Mutations in a minibinder against a heavy-metal-associated domain

The starting design is a 64-residue, three-helix minibinder that rests its first two helices against a heavy-metal-associated domain-containing protein from Pseudomonadota.

Starting design: SPKREREYVEYMERFLKWYKEKGPGDPEAMREFQILYDELRKVNPEKAEEYKKKAEEIERKAQQ

Target: MLRMFLLLNALLALTGCDAGGPEATSQIAPQAVARTVEIELSVPGMTCPACPITVRKALEAVPGVGAVEVDFDHKTARVRYDPDRATPEQLLQATANAGYPAQPVLANRTGESP

The two are predicted to dock like this:
């Protein structure tokens, strides 16, 4: 009794010339880069509840600023911005020009050593 | 923009409450109010006028 399973897998001649063509197409990933950075600023001169709008307008006028959250109760502003278009120095200058000098809130608030 | 209008309205409400309690007669506070009023007026002039009248009424009552 001859059960010939003709598993004649025809030889697939992979005529792929594997010329070691480098797929060096791993150039920059086109995945975009909604790169934003956040900084928190201390704005001690915000002494009335109308002041936040002046501070926010000043920060939003800087090219590359995406979002501004002003906290009147804590006298702070949180700014999300494109670091390729704006710098912390420009943000500080904008608030100072509006009459509200600001300083960055320092990052080491939890006792971790740099 | 509706998000911007809601923010201005919130700041205006907080300002009037604060102004009534602590701020009547403060010229710096009135200057900052004017900035907020000008911004709100750009998006909702009717509401801006309502808040302006309220601020004027607070000022009037504070001076008797």
């Amino acid at each position: 009794m001859l059960r010939m399973f003709l598993l004649l897998n025809a030889l697939l001649a992979l005529t792929g010339c594997d010329a070691g063509g480098p797929e060096a197409t791993s150039q920059i990933a086109p995945q975009a880069v909604a790169r934003t950075v956040e900084i928190e600023l201390s704005v001690p001169g915000m002494t009335c509840p109308a002041c936040p709008i002046t501070v926010r307008k000043a920060l939003e006028a800087v090219p590359g600023v995406g979002a501004v959250e002003v906290d009147f109760d804590h006298k702070t502003a949180r700014v999300r911005y494109d670091p390729d278009r704006a710098t912390p120095e420009q943000l500080l200058q904008a608030t100072a020009n509006a009459g509200y000098p600001a300083q960055p809130v320092l990052a080491n608030r939890t006792g971790e050593s740099p | 923009s509706p998000k911007r209008e809601r923010e201005y309205v919130e700041y205006m409400e907080r300002f009037l409450k604060w102004y009534k309690e602590k701020g009547p007669g403060d010229p710096e506070a009135m200057r900052e109010f004017q900035i907020l009023y000008d911004e709100l007026r750009k998006v909702n002039p009717e509401k801006a006028e309502e808040y302006k009248k309220k601020a004027e009424e607070i000022e009037r009552k504070a001076q008797q």

Binder helix 1 runs past target C48, P49, A50, P52 and I53, and forms salt bridges with R56, E60 and D73. Helix 2 meets target C48, A50, I53, T54, K57 and Y100. Each mutant is made from, and compared with, the best design so far, called the parent sequence. All structures and outcomes here are computed, and none has been measured experimentally.

The first mutant, I35W, replaces a helix 2 isoleucine that only grazes target T54. It is predicted to be damaging. The mutant has no reliable modelled placement on the target, possibly because the large indole ring cannot fit between the two helical surfaces.

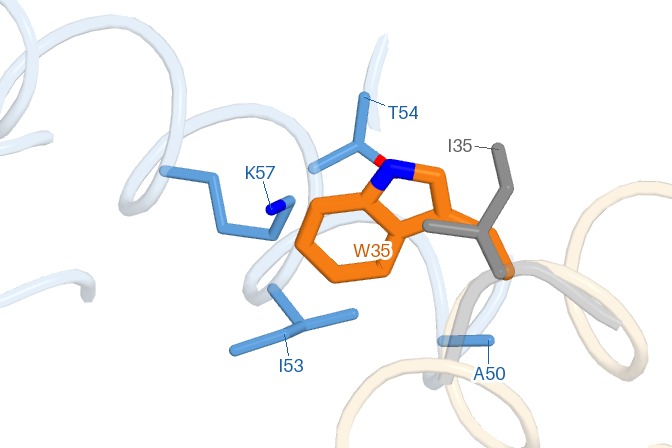
I35W overlaid on the parent pose near target A50, I53, T54 and K57, with the old side chain gray, the new one orange and target residues blue. In every panel, a dashed line is a polar contact in that particular model; some don't hold up in repeat predictions, and the text doesn't count them.

E32N alters a helix 2 glutamate that lies against target C48, A50 and Y100 and hydrogen-bonds to T54 and Y100. Predicted affinity is higher, and this mutant becomes the parent sequence. N32 keeps the C48 and A50 contacts but now hydrogen-bonds to the backbone of A50. Packing shifts around it: binder I35 gains A50 and I53, while F15 loses A50, W18 loses C48 and L36 loses I53. A short, neutral amide may suit this close approach to the target backbone.

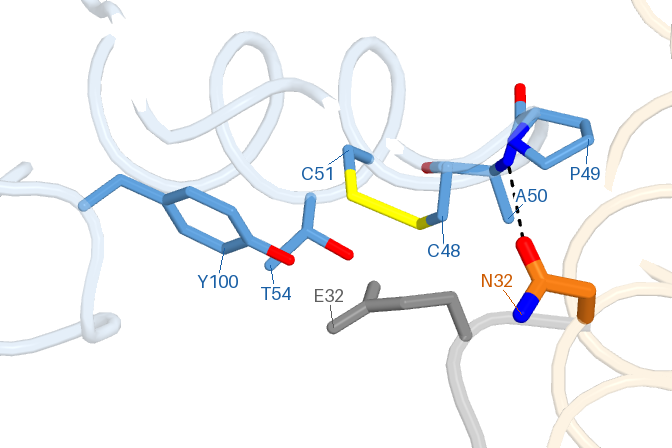
E32N beside target C48, A50, T54 and Y100.

In helix 1, R14Y replaces an arginine that touches target F72 and forms a salt bridge with D73. The mutation is predicted to be advantageous and is carried forward. Y14 gives up the salt bridge and packs against both P49 and F72. An aromatic ring against these nonpolar side chains is probably worth more than an exposed ion pair.

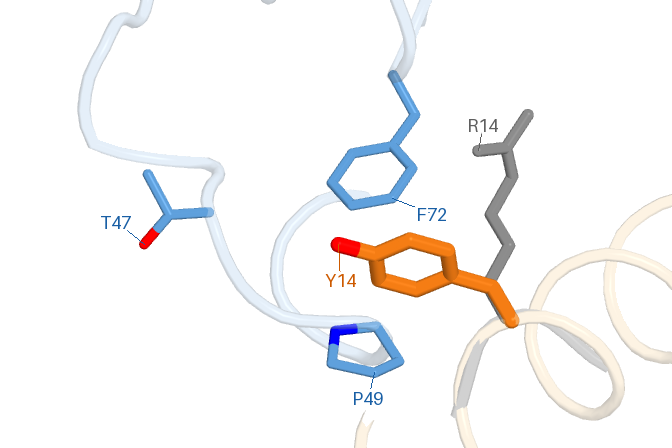
R14Y near target P49 and F72, with the old binder overlaid on the new pose.

Q63N shortens a helix 3 residue with no persistent target contact. It is predicted to be tolerated, with no real gain, so the parent sequence stands. N63 also stays out of the interface, although binder Y11 picks up a contact with target F72.

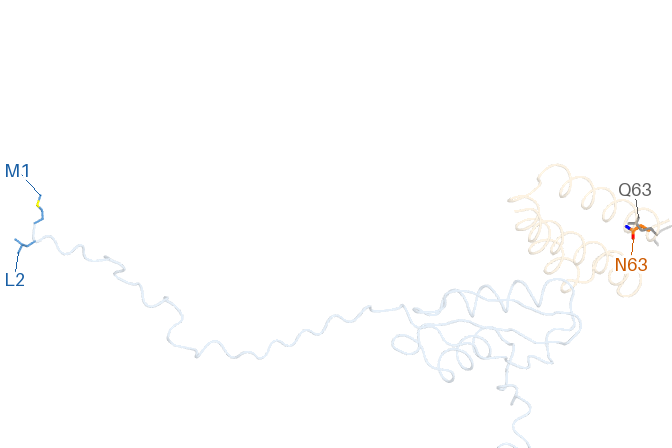
Q63N with target M1 and L2.

The next mutant combines L36F, at a helix 2 leucine lying against target P49 and A50, with E56D, at a helix 3 position outside the interface. It comes out far behind in the prediction and has no dependable pose. Crowding by the phenyl ring is a plausible cause, but this pair cannot separate the two mutations.

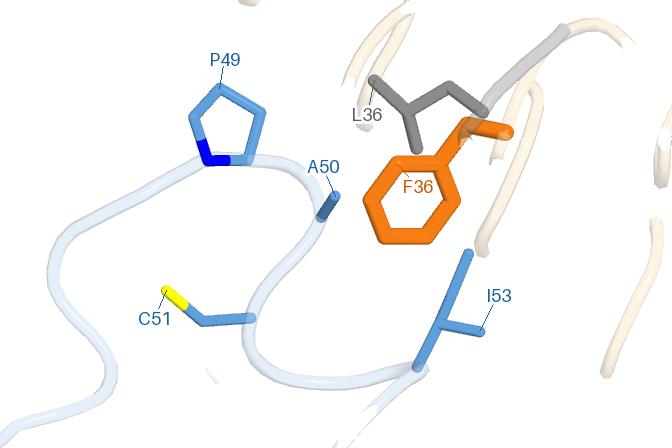
L36F overlaid on the parent pose near target P49, A50 and I53.

N32Q adds a methylene to the asparagine that touches target C48 and A50 and bonds to the A50 backbone. Predicted affinity is much lower. Q32 makes the same contacts, and binder Y11 gains target F72, so contacts alone do not explain the loss. Since both glutamate and glutamine trail asparagine, short length seems to matter here, and removing the charge is not enough.

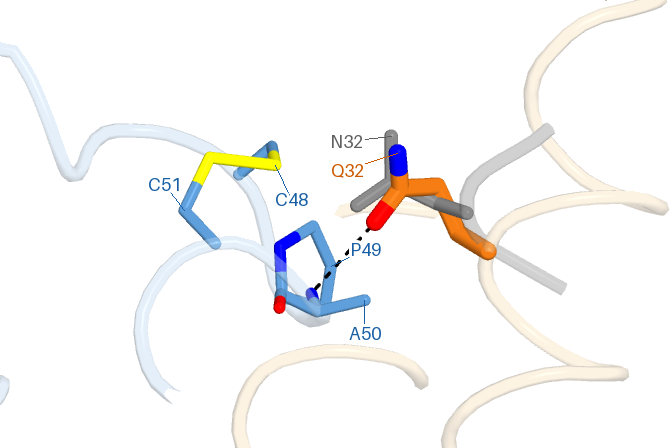
N32Q beside target C48, P49, A50 and C51.

R4Q and R41Y are made together. Binder R4, in helix 1, lies against the like-charged target R56 and forms a salt bridge with E60, while R41 in helix 2 has no lasting target contact. The pair is predicted to be damaging. Q4 only brushes R56, and Y41 stays clear of the target. Losing the arginine's contacts may be responsible, though an effect of Y41 cannot be excluded.

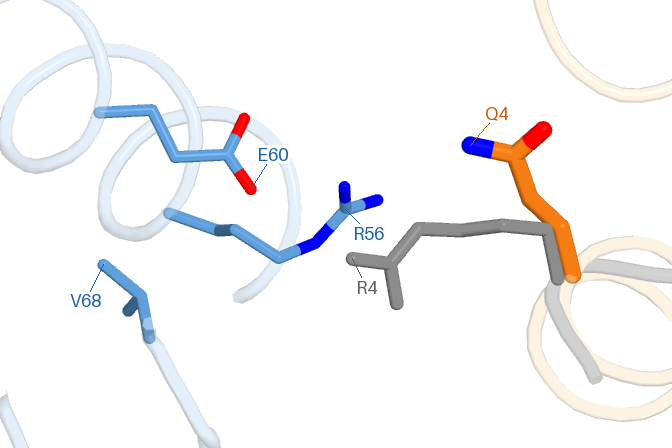
R4Q near target R56, E60 and V68.

Y37L replaces a helix 2 tyrosine that makes no consistent contact with the target. The mutant falls far behind in the prediction, and its position on the target becomes uncertain. No lost interface contact accounts for this; the tyrosine may instead support the binder's own helical packing.

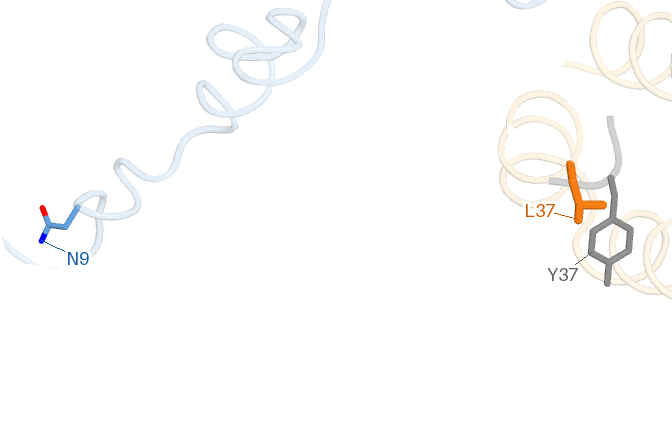
Y37L with target N9.

E39D shortens a helix 2 glutamate that packs against target I53 and K57 and forms a salt bridge with K57. Predicted affinity is lower. D39 preserves the salt bridge but loses the packing on both residues, which suggests that glutamate contributes through its extra methylene as well as its charge.

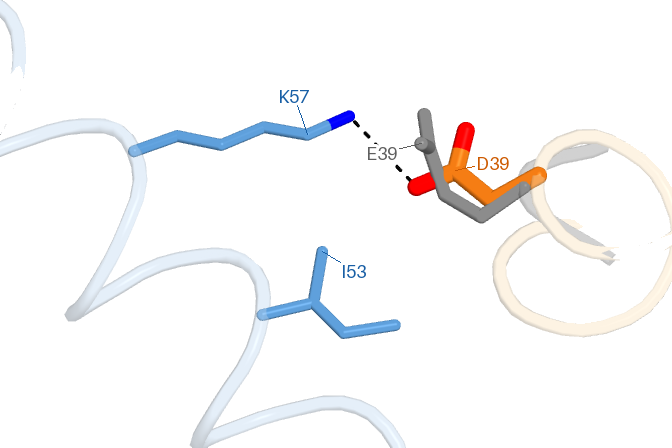
E39D beside target I53 and K57.

Another double mutant joins Y19M, at a helix 1 position with no stable target contact, to L36I, at the leucine touching target P49 and A50. It comes out ahead in the prediction, and both mutations enter the parent sequence. I36 keeps those contacts and adds I53, M19 remains off the target, and binder Y8 loses a hydrogen bond to target R56. The branched isoleucine may fit this nonpolar patch better, but neither mutation is tested alone, so the gain belongs to the pair.

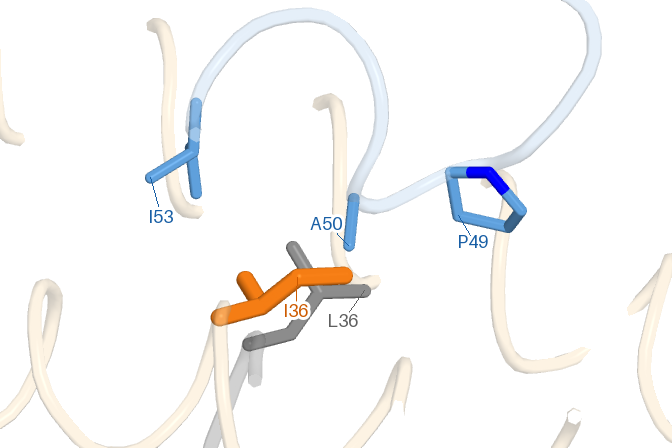
L36I against target P49, A50 and I53.

G25D places a charged side chain in the loop between helices 1 and 2, where the glycine is away from the target. It is predicted to be damaging. D25 forms no regular target contact either, so the cause may be internal: glycine permits turn geometries that aspartate adopts less easily.

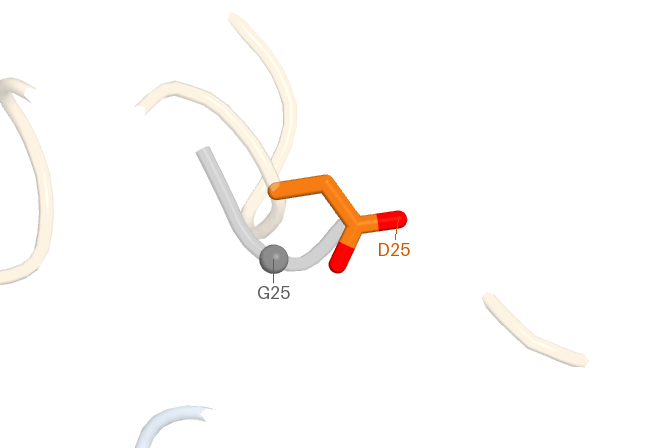
G25D, with the old binder overlaid on the new pose and no target residue close enough to draw.

K53R exchanges one basic residue for another at a helix 3 position outside the interface. Predicted affinity is essentially unchanged, and the lysine is retained. The arginine likewise stays off the target and preserves the charge, which probably explains the neutral result.

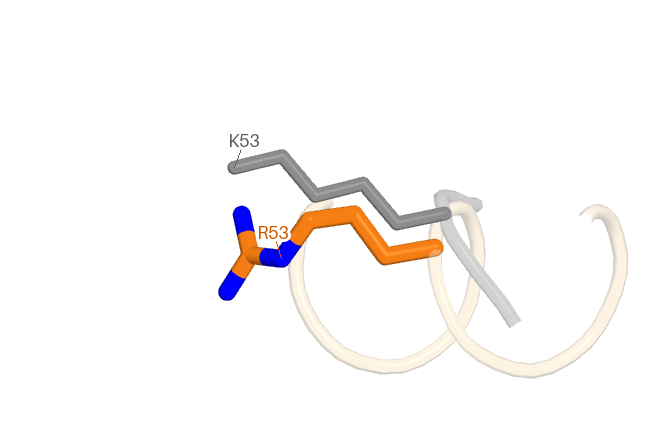
K53R, with no target residue close enough to draw.

I35Q puts a polar side chain in place of the isoleucine that now packs against target A50 and I53. It is predicted to be severely damaging. Q35 keeps A50 and gains a hydrogen bond to T54, but loses I53. The bond apparently cannot repay the lost hydrophobic contact. Together with I35W, this points to a site that prefers a compact aliphatic residue.

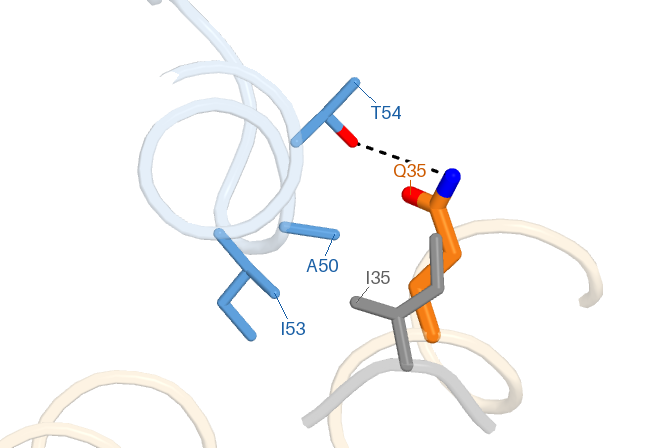
I35Q beside target A50, I53 and T54.

W18F reduces the size of the helix 1 aromatic residue resting on target P49. The mutant comes out far behind in the prediction. F18 still touches P49, so no missing partner explains the drop. The broader indole may cover the proline more fully, or brace the binder itself.

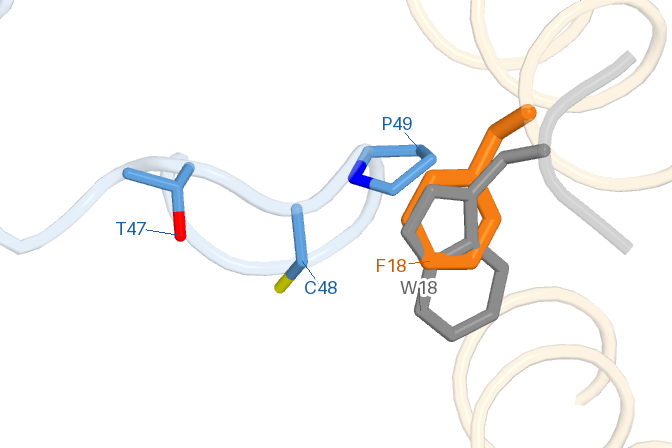
W18F near target T47, C48 and P49.

K61R changes a helix 3 lysine that does not engage the target. It is predicted to be tolerated, finishing about level with the parent sequence, and is not adopted. R61 makes no sustained contact either, as might be expected of a conservative exchange far from the interface.

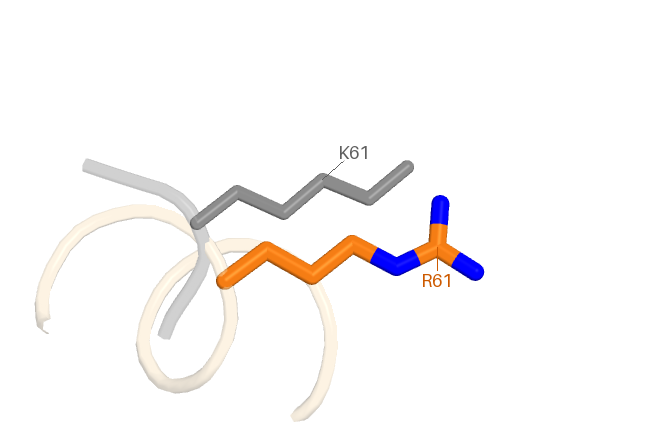
K61R, with no target residue close enough to draw.

R4D reverses the charge of the arginine that, in the current parent sequence, packs against target R56 despite their like charges. Predicted affinity is lower. D4 has no persistent target contact, so the complementary charge yields no salt bridge. As with the mutant carrying R4Q, the result suggests that the long reach of arginine outweighs the nearby repulsion.

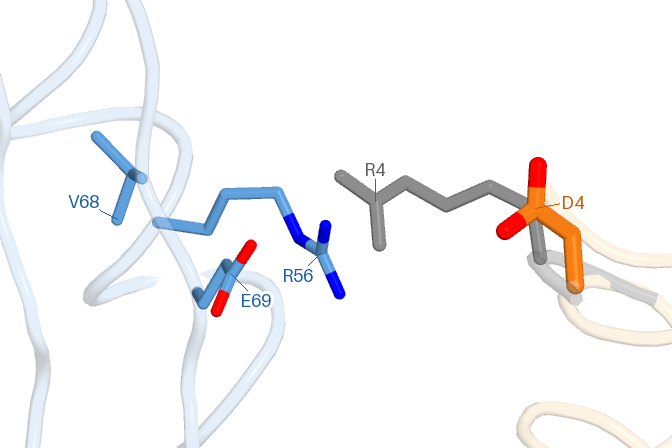
R4D near target R56, V68 and E69.

I36F introduces an aromatic ring where isoleucine contacts target P49, A50 and I53. The mutation is predicted to be strongly damaging, and no credible pose is obtained. Phenylalanine thus has this effect on its own, supporting the inference that it also crowded the interface in the earlier mutant with E56D.

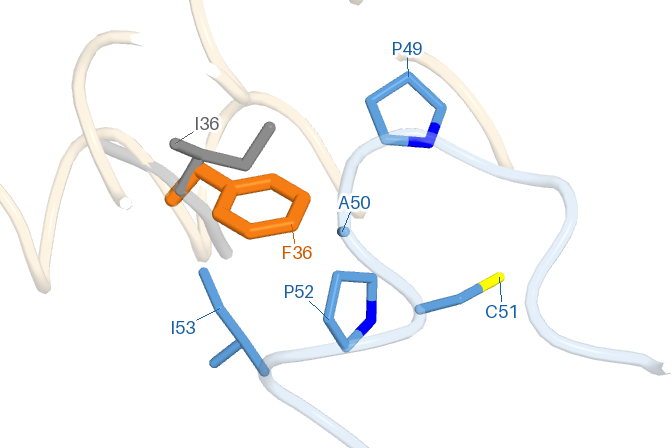
I36F overlaid on the parent pose near target P49, A50 and I53.

E7R reverses the charge of the helix 1 glutamate that forms a salt bridge with target R56. Predicted affinity is far lower. R7 has no lasting contact with the target, and the binder shifts its pose. Replacing attraction with repulsion, next to the already positive binder R4, probably dislodges this end of the helix.

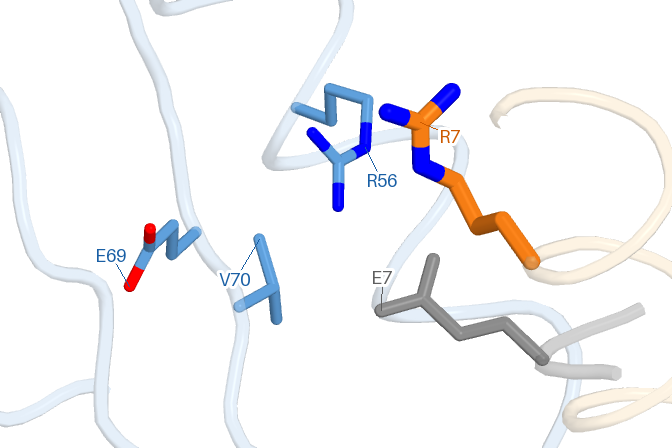
E7R near target R56, E69 and V70.

W18V substitutes a small branched residue for the tryptophan on target P49. It falls far behind in the prediction. V18 scarcely reaches P49, and binder N32 loses its hydrogen bond to the A50 backbone. With both valine and phenylalanine trailing, the full size of tryptophan appears to matter, perhaps partly by keeping the neighboring contacts in place.

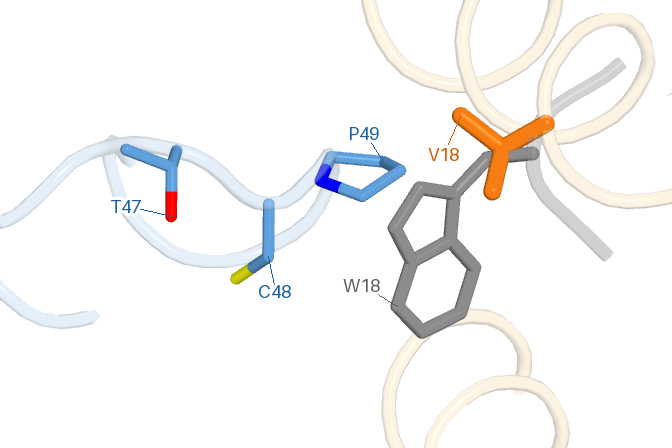
W18V near target T47, C48 and P49.

The best design overall carries R14Y, Y19M, E32N and L36I. It comes out far ahead of the starting design in the prediction, with a confidently modelled interface.

Final design: SPKREREYVEYMEYFLKWMKEKGPGDPEAMRNFQIIYDELRKVNPEKAEEYKKKAEEIERKAQQ

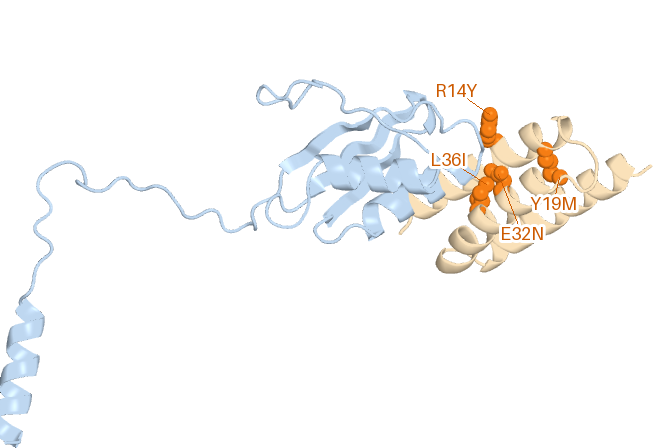
The final complex, with the target pale blue, the binder pale orange and the side chains that differ from the start shown as orange spheres.

The predictions favor a binder that closely covers the target's nonpolar patch at P49, A50, P52 and I53. On helix 1, this means tryptophan at position 18 against P49 and tyrosine at 14 spanning P49 and F72. Binder Y8, Y11 and F15 complete the aromatic face, although their roles are not tested by mutation. On helix 2, compact aliphatic residues are favored at 35 and 36, both isoleucine in the best design, along with asparagine at 32 to bond to the A50 backbone. At the edges, the predictions favor glutamates at 7 and 39 to pair with target R56 and K57, and a long arginine at 4.

They disfavor bulky aromatics at 35 or 36, a polar residue at 35, a longer side chain at 32, shorter ones at 4, 18 or 39, and a positive charge at 7. Outside the interface, conservative exchanges in helix 3 make little difference on their own, but G25 and Y37 are best kept, probably because they maintain the binder's shape.